# Tuning a minibinder against a bacterial histidine triad nucleotide-binding protein

The starting design is a 63-residue helical minibinder that rests mainly on loops of its target, a bacterial histidine triad nucleotide-binding protein. All structures and binding effects described here come from computation, not experiment.

Target sequence: MSKQECKYDENCLFCKIVKGAEPCKKVLETKDFLVIHNKYPKAPIHLLVLDKSHNEKKETISGEISGYWDKMIKAAFEAIVALGLDKTGYKIENNGAGYNHFEHEHLHVFGGITESKVKN

Starting binder: GLSYAERFERIKRRRGFRPYRTLDELEAQFLAAKAAGRLSAAEVQFMGEFIMWLQHQDRLRNR

Predicted complex (target, then binder):
Amino acid sequence: MSKQECKYDENCLFCKIVKGAEPCKKVLETKDFLVIHNKYPKAPIHLLVLDKSHNEKKETISGEISGYWDKMIKAAFEAIVALGLDKTGYKIENNGAGYNHFEHEHLHVFGGITESKVKN
Amino acid sequence: GLSYAERFERIKRRRGFRPYRTLDELEAQFLAAKAAGRLSAAEVQFMGEFIMWLQHQDRLRNR
């Protein structure tokens, strides 16, 4: 088994959440990804799709992990469908290269915005 | 650019956060500001992630 599939960093919040050492509100889980509610949502629905292994954004962008993004996006869409966001609206956001606080790979999913998408 | 800590402090000053002695006090002010609509969505995302990070570091030290 590749070491890249089972990496853990004891100082990483997301690693602790995945292993159950930190509390979370789980939405669903696939083989390689855990989907949770963000503790401090910026939208009515704000999910995090967490890599279960400590793969950092500099690693995932390299393209060296076969099938990575297909599996990650599938986990995001499973959560989107499970919460009905495919019918009410969603955004998926990947932040990297200084737009992120955590290097452990994760996606954001937003939904539940039904009034106006933009207010002046 | 500003570091994460400097950006965090700037938001606190701009949004009228008061000094705090504990992370629980910080969280309470953040949640109140969020509920009152005094933070933009970008500020909520940034501050929320940084507060989660601070709370995690505090847990590591207090084991």

Binder E27, F30 and L31 in helix 2 join I51, M52 and Q55 in helix 3 around target Y40. Helix 3 also runs past target K42, H101 and F102, and its far end meets the patch around target L13 and K16. From helix 1, binder Y4 reaches target G98, N100 and H101.

Every mutation is in the binder, and each mutant is built on and compared with the running best, initially the starting design.

## 1. E27D

E27D is expected to reduce affinity. Binder E27 lies against target Y40 and hydrogen-bonds to it, whereas the mutant cannot be placed reliably on the target. Aspartate keeps the charge but is one methylene shorter, so reach probably matters here.

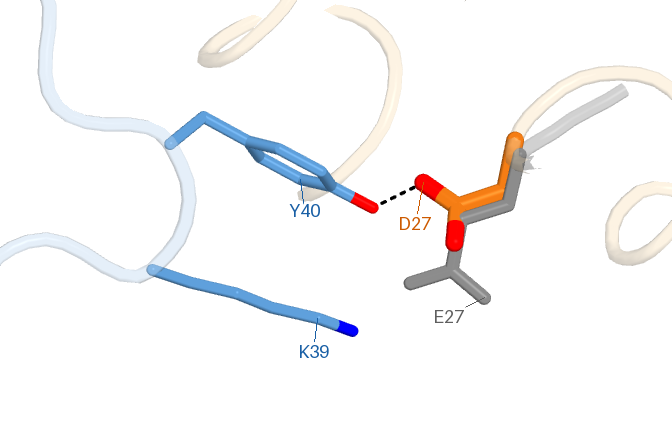
E27D beside target K39 and Y40, with the old side chain gray, the new one orange and target residues blue. Each close-up shows one of several predicted models, with close polar atoms joined by dashes; the text counts only contacts that most of the models share.

## 2. Q45P/L60F

Predicted affinity falls with Q45P/L60F. Binder Q45 hydrogen-bonds to target K42 and E93, while L60 only grazes target E10, N11 and K16. The mutant's placement is uncertain. Proline removes the side-chain amide and tends to disrupt helices, making it the likelier cause, though L60F may contribute.

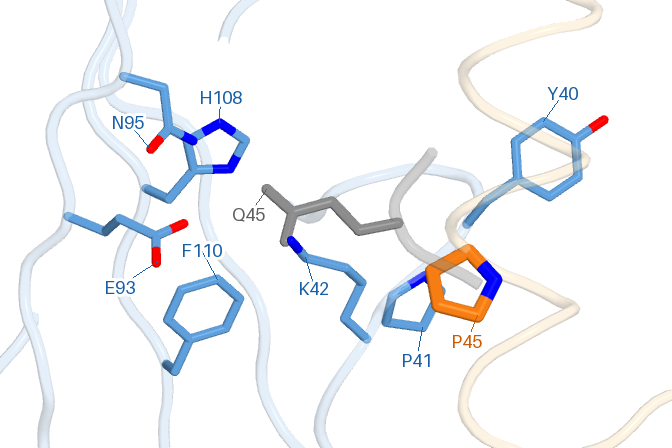
Q45P near target K42, E93 and H108.

## 3. V44I/E49D

V44I/E49D is expected to leave affinity about the same. Isoleucine leans on target K42 as valine did. The shorter D49 remains against target H101 and F102 but loses the hydrogen bond to H101. Either both conservative changes are tolerated or their effects cancel, and neither is kept.

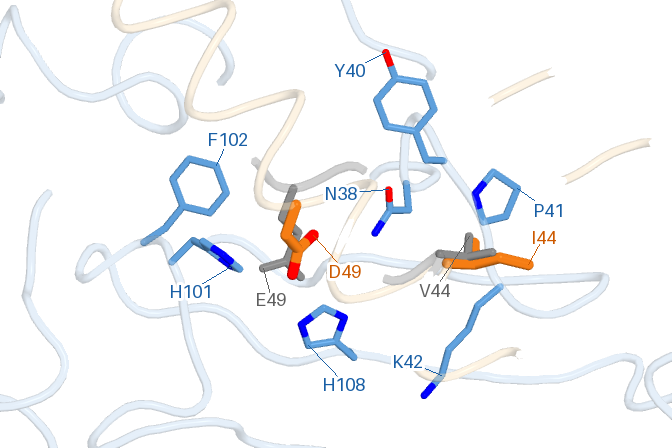
V44I and E49D with target K42, H101 and F102.

## 4. Q45N/M52I

Q45N/M52I is expected to reduce affinity, and no dependable bound structure emerges. Asparagine may be too short for the hydrogen bonds from binder Q45 to target K42 and E93. Branched isoleucine may also fit less well than flexible M52 along target K39 and Y40.

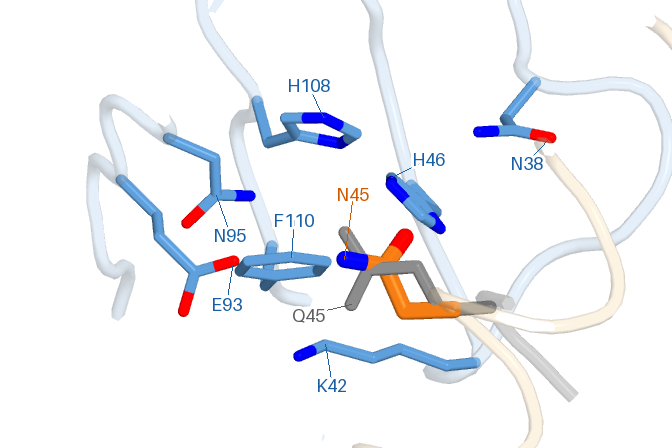
Q45N among target K42, E93 and H108.

## 5. H56F

H56F is expected to enhance affinity. Binder H56 hydrogen-bonds to the backbone of target N11 and rests against C12, L13 and K16. Phenylalanine gives up the bond, keeps those neighbors, and also lies against target N11 and E22. A nonpolar ring plausibly suits the leucine and the hydrocarbon stems of the charged residues. This mutant becomes the running best.

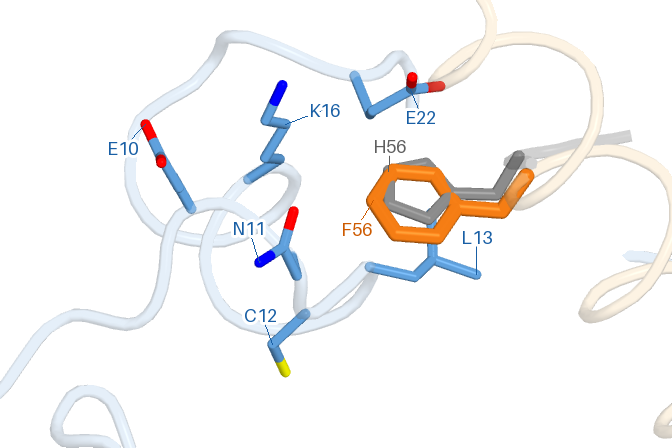
H56F beside target N11, C12, L13, K16 and E22.

## 6. G48F/F50N

A large loss of affinity is predicted for G48F/F50N, which has no reliable binding mode. Binder G48 just brushes target Y40, and there may be no room for a ring in its place. F50N also removes an aromatic neighbor of target H101, so the cause is unresolved.

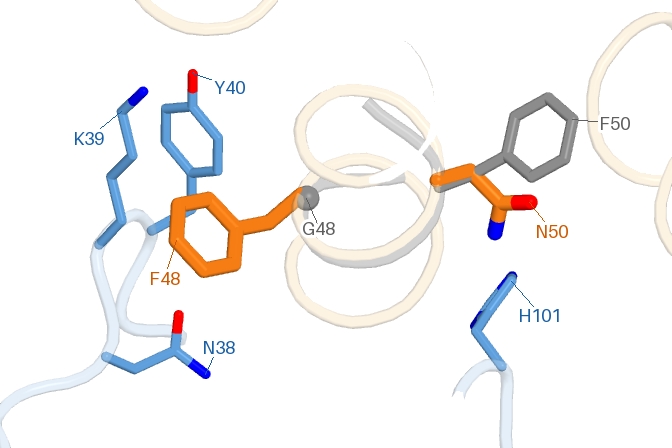
G48F and F50N, overlaid on the earlier design's pose, near target Y40 and H101.

## 7. G48I/R59W

G48I/R59W is expected to reduce affinity sharply, again leaving the placement uncertain. Tryptophan cannot replace the salt bridge from binder R59 to target E22, and isoleucine adds bulk beside target Y40. Both mutants that enlarge G48 fare badly, which suggests crowding, although each carries another mutation.

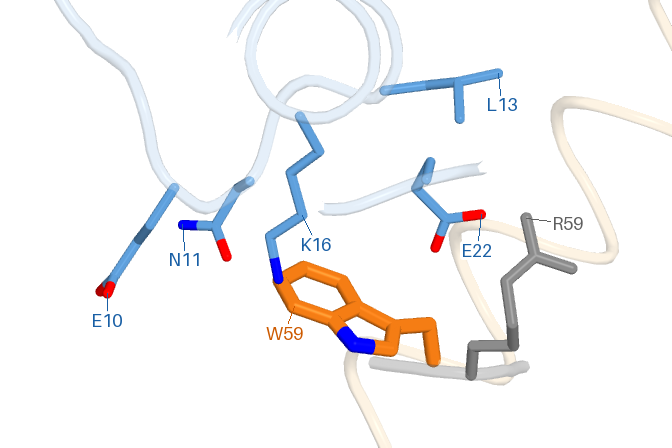
R59W, overlaid on the earlier design's pose, near target K16 and E22.

## 8. F46A/F56H

With F46A/F56H, expected affinity drops. Alanine removes a ring that lies against target H101, and histidine reverses the earlier gain at the target L13 patch. The new contacts cannot be read with confidence. Since the reversal could explain the drop alone, this says little about binder F46.

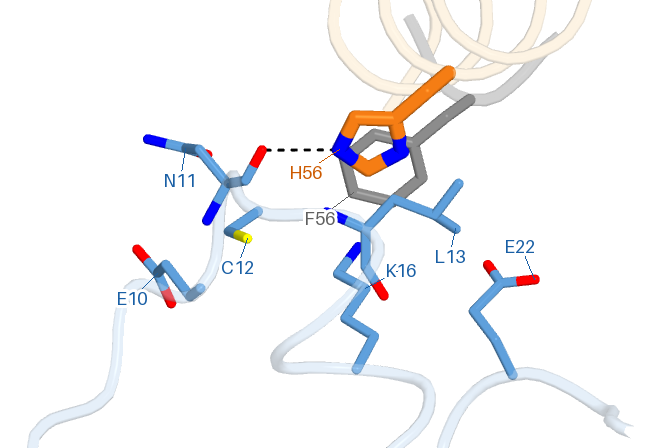
F56H beside target N11, L13 and K16.

## 9. A41S/E49D

A41S/E49D is expected to enhance affinity greatly. Binder S41, like alanine, only skims target K42. In the running best, E49 hydrogen-bonds to target H101 and H108; D49 keeps the H101 bond and adds contact with F102. Meanwhile, binder Q45 loses its bond to target E93, and F50 and W53 lose contact with H101 and F102, respectively.

These contacts do not explain so large a gain. E49D brought no net benefit alongside V44I, before H56F was present, so neither mutation can take sole credit. Both are carried forward.

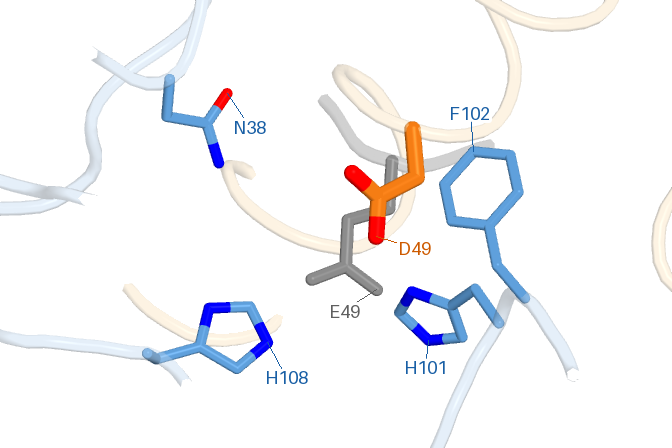
E49D with target H101, F102 and H108.

## 10. F56W

F56W lowers predicted affinity. Tryptophan keeps phenylalanine's neighbors and adds a hydrogen bond to the backbone of target N11. Elsewhere, binder Y4 and Q45 gain bonds to target G98 and E93, but D49 loses its bond to target H101 and M52 leaves target K39. The larger ring may nudge the helix out of its preferred seat; added hydrogen bonds do not guarantee a better design.

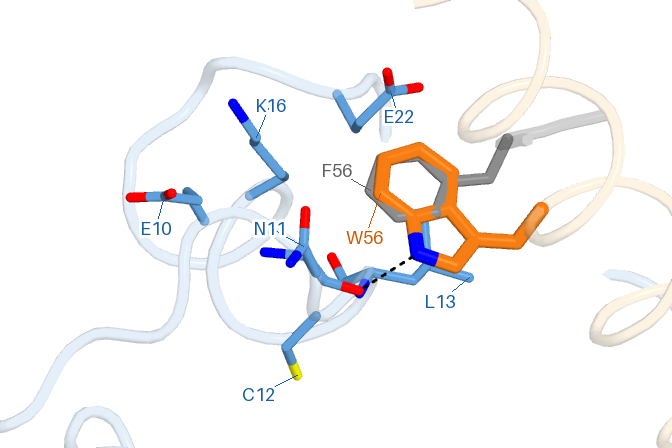
F56W beside target N11, L13, K16 and E22.

## 11. E27A/M52Y

E27A/M52Y is expected to reduce affinity severely, and its position on the target is unresolved. Both mutations border target Y40. Alanine removes the hydrogen bond made by binder E27, while tyrosine puts a rigid ring where methionine lay along target K39 and Y40. Either could spoil the fit.

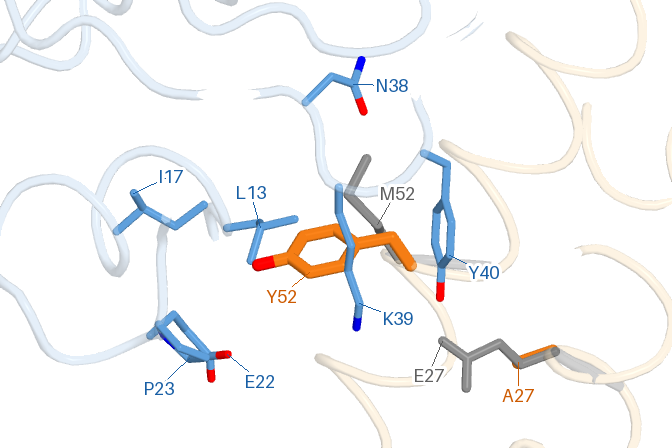
E27A and M52Y, overlaid on the earlier design's pose, around target K39 and Y40.

## 12. E27N/V44A

Expected affinity plunges with E27N/V44A, and no trustworthy complex is obtained. Asparagine, like aspartate, may fall short of target Y40, and alanine offers target K42 less nonpolar surface than valine. The result fits a need for glutamate at binder position 27 without isolating it.

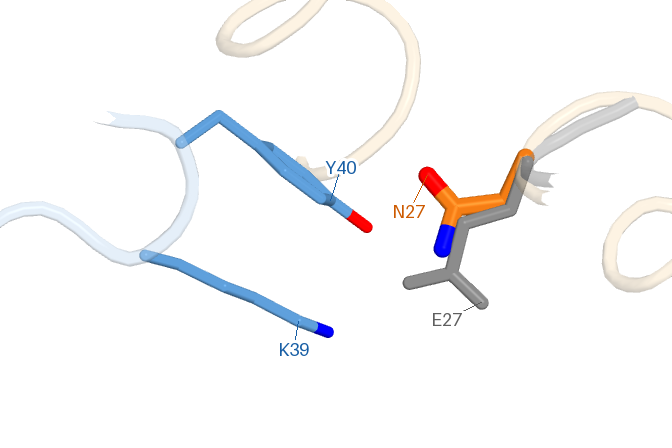
E27N, overlaid on the earlier design's pose, near target K39 and Y40.

## 13. Q45V

Q45V alone is expected to reduce affinity greatly. In the running best, binder Q45 hydrogen-bonds to target K42 and H108. Valine still touches K42 but can form neither bond, and binder F46 loses contact with target H101. Together with the proline and asparagine mutants, this points to a need for a long polar side chain.

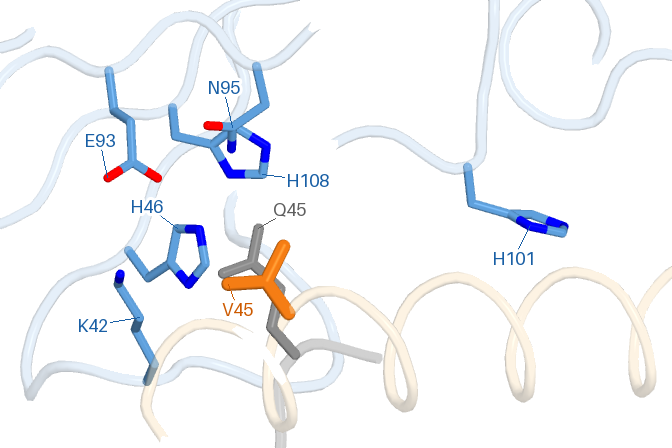
Q45V among target K42, E93 and H108.

## 14. Y4A/W53E

Y4A/W53E is expected to enhance affinity. Alanine gives up the hydrogen bond from binder Y4 to the backbone of target N100 and makes no lasting contact. W53 had no persistent partner by this stage, whereas E53 lies against target H101. Binder F46 loses its contact with H101, and D49 its hydrogen bond to it.

Trading an idle hydrophobic ring for a polar side chain beside histidine may help, but the two mutations are not tested separately. The pair joins the running best.

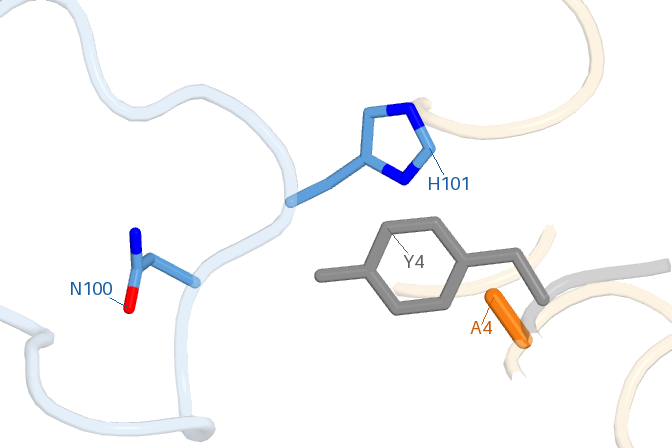
Y4A near target N100 and H101.

## 15. D49W/R59K

D49W/R59K brings a steep fall in predicted affinity. Binder K59 preserves the salt bridge to target E22. W49, however, leaves target H101, keeps F102, reaches L13, F14, I17, Y40 and L48, and hydrogen-bonds to N38. The binder shifts: V44 now meets target Y40, but E27 and L31 lose it. The bulky ring probably wins its contacts at the expense of helix 2's grip.

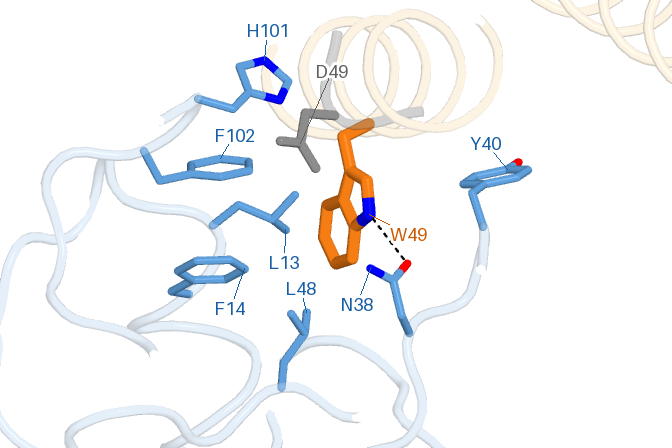
D49W among target L13, F14, N38, Y40 and F102.

## 16. F30W/F56Y

F30W/F56Y is expected to reduce affinity substantially, with no reliable docking arrangement. Tryptophan enlarges a ring resting on target Y40, and tyrosine adds a hydroxyl at the target L13 patch. Both sites may fit phenylalanine closely, though their separate effects are unknown.

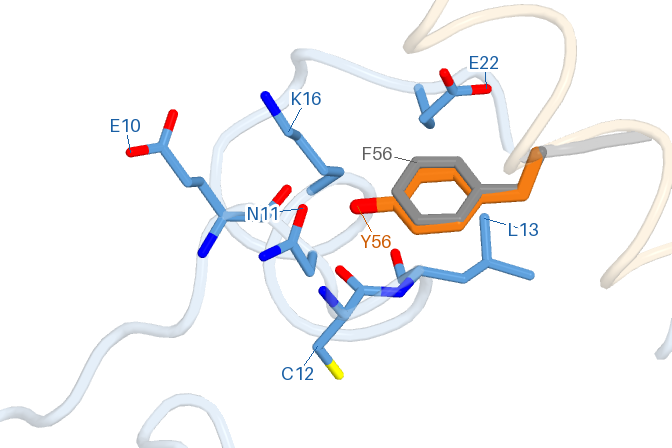
F56Y, overlaid on the earlier design's pose, near target N11, L13 and K16.

## 17. I51L/L60P

Affinity is expected to decline with I51L/L60P. Binder L51 still meets target Y40, while P60 loses leucine's glancing contacts with target E10, N11 and K16. These small differences explain little. Proline may fray the end of helix 3, or leucine may fit Y40 less well.

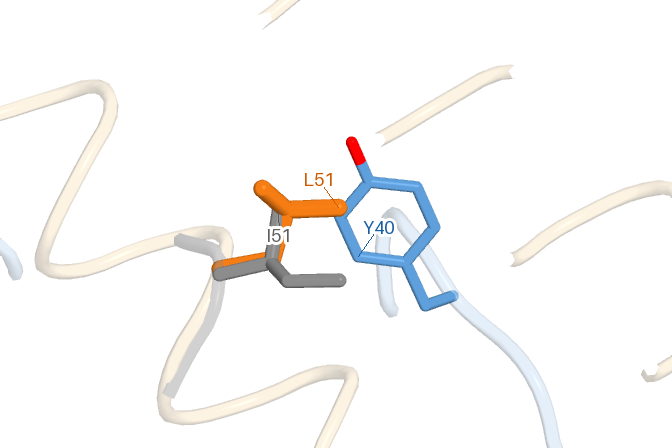
I51L beside target Y40.

## What this target wants from a binder

The best design overall is mutant 14, which carries Y4A/A41S/E49D/W53E/H56F. Its interface is modelled with confidence, and its predicted affinity is far higher than that of the starting design.

Final binder: GLSAAERFERIKRRRGFRPYRTLDELEAQFLAAKAAGRLSSAEVQFMGDFIMELQFQDRLRNR

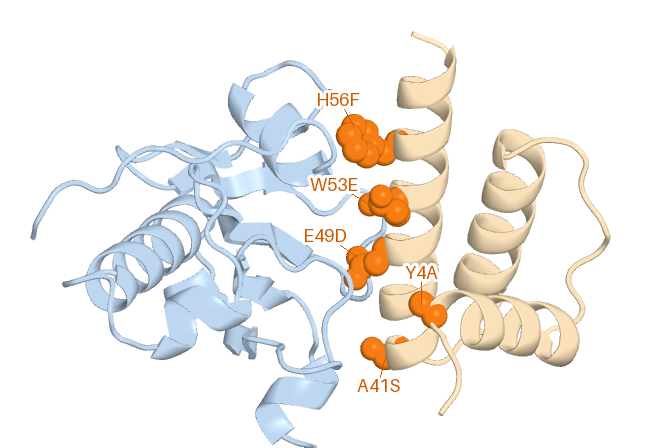
The final complex, with the target pale blue, the binder pale orange and side chains that differ from the start as orange spheres.

The predictions favor a close fit around target Y40, with nonpolar binder F30, L31, I51 and M52, and hydrogen bonds from E27 and Q55. Position 27 appears to need glutamate's length, and glycine is the safest choice at 48. Binder K34 adds a hydrogen bond to the backbone of target P41.

At target K42, they favor a long polar glutamine at binder position 45, which also reaches target H108, with nonpolar V44 alongside. Near target H101 and F102, acidic D49 and E53 suit the best design, though each arrived with a partner mutation, A41S and Y4A respectively.

At the target L13 and K16 patch, phenylalanine is preferred at binder position 56 over histidine or tryptophan. Nearby, binder R59 and R63 supply positive charge to pair with target E22.

The predictions argue against shortening E27 or Q45 and, less directly, against prolines in helix 3 and added bulk at positions 30, 48, 49 or 52. Above all, they disfavor new contacts that loosen the hold on target Y40.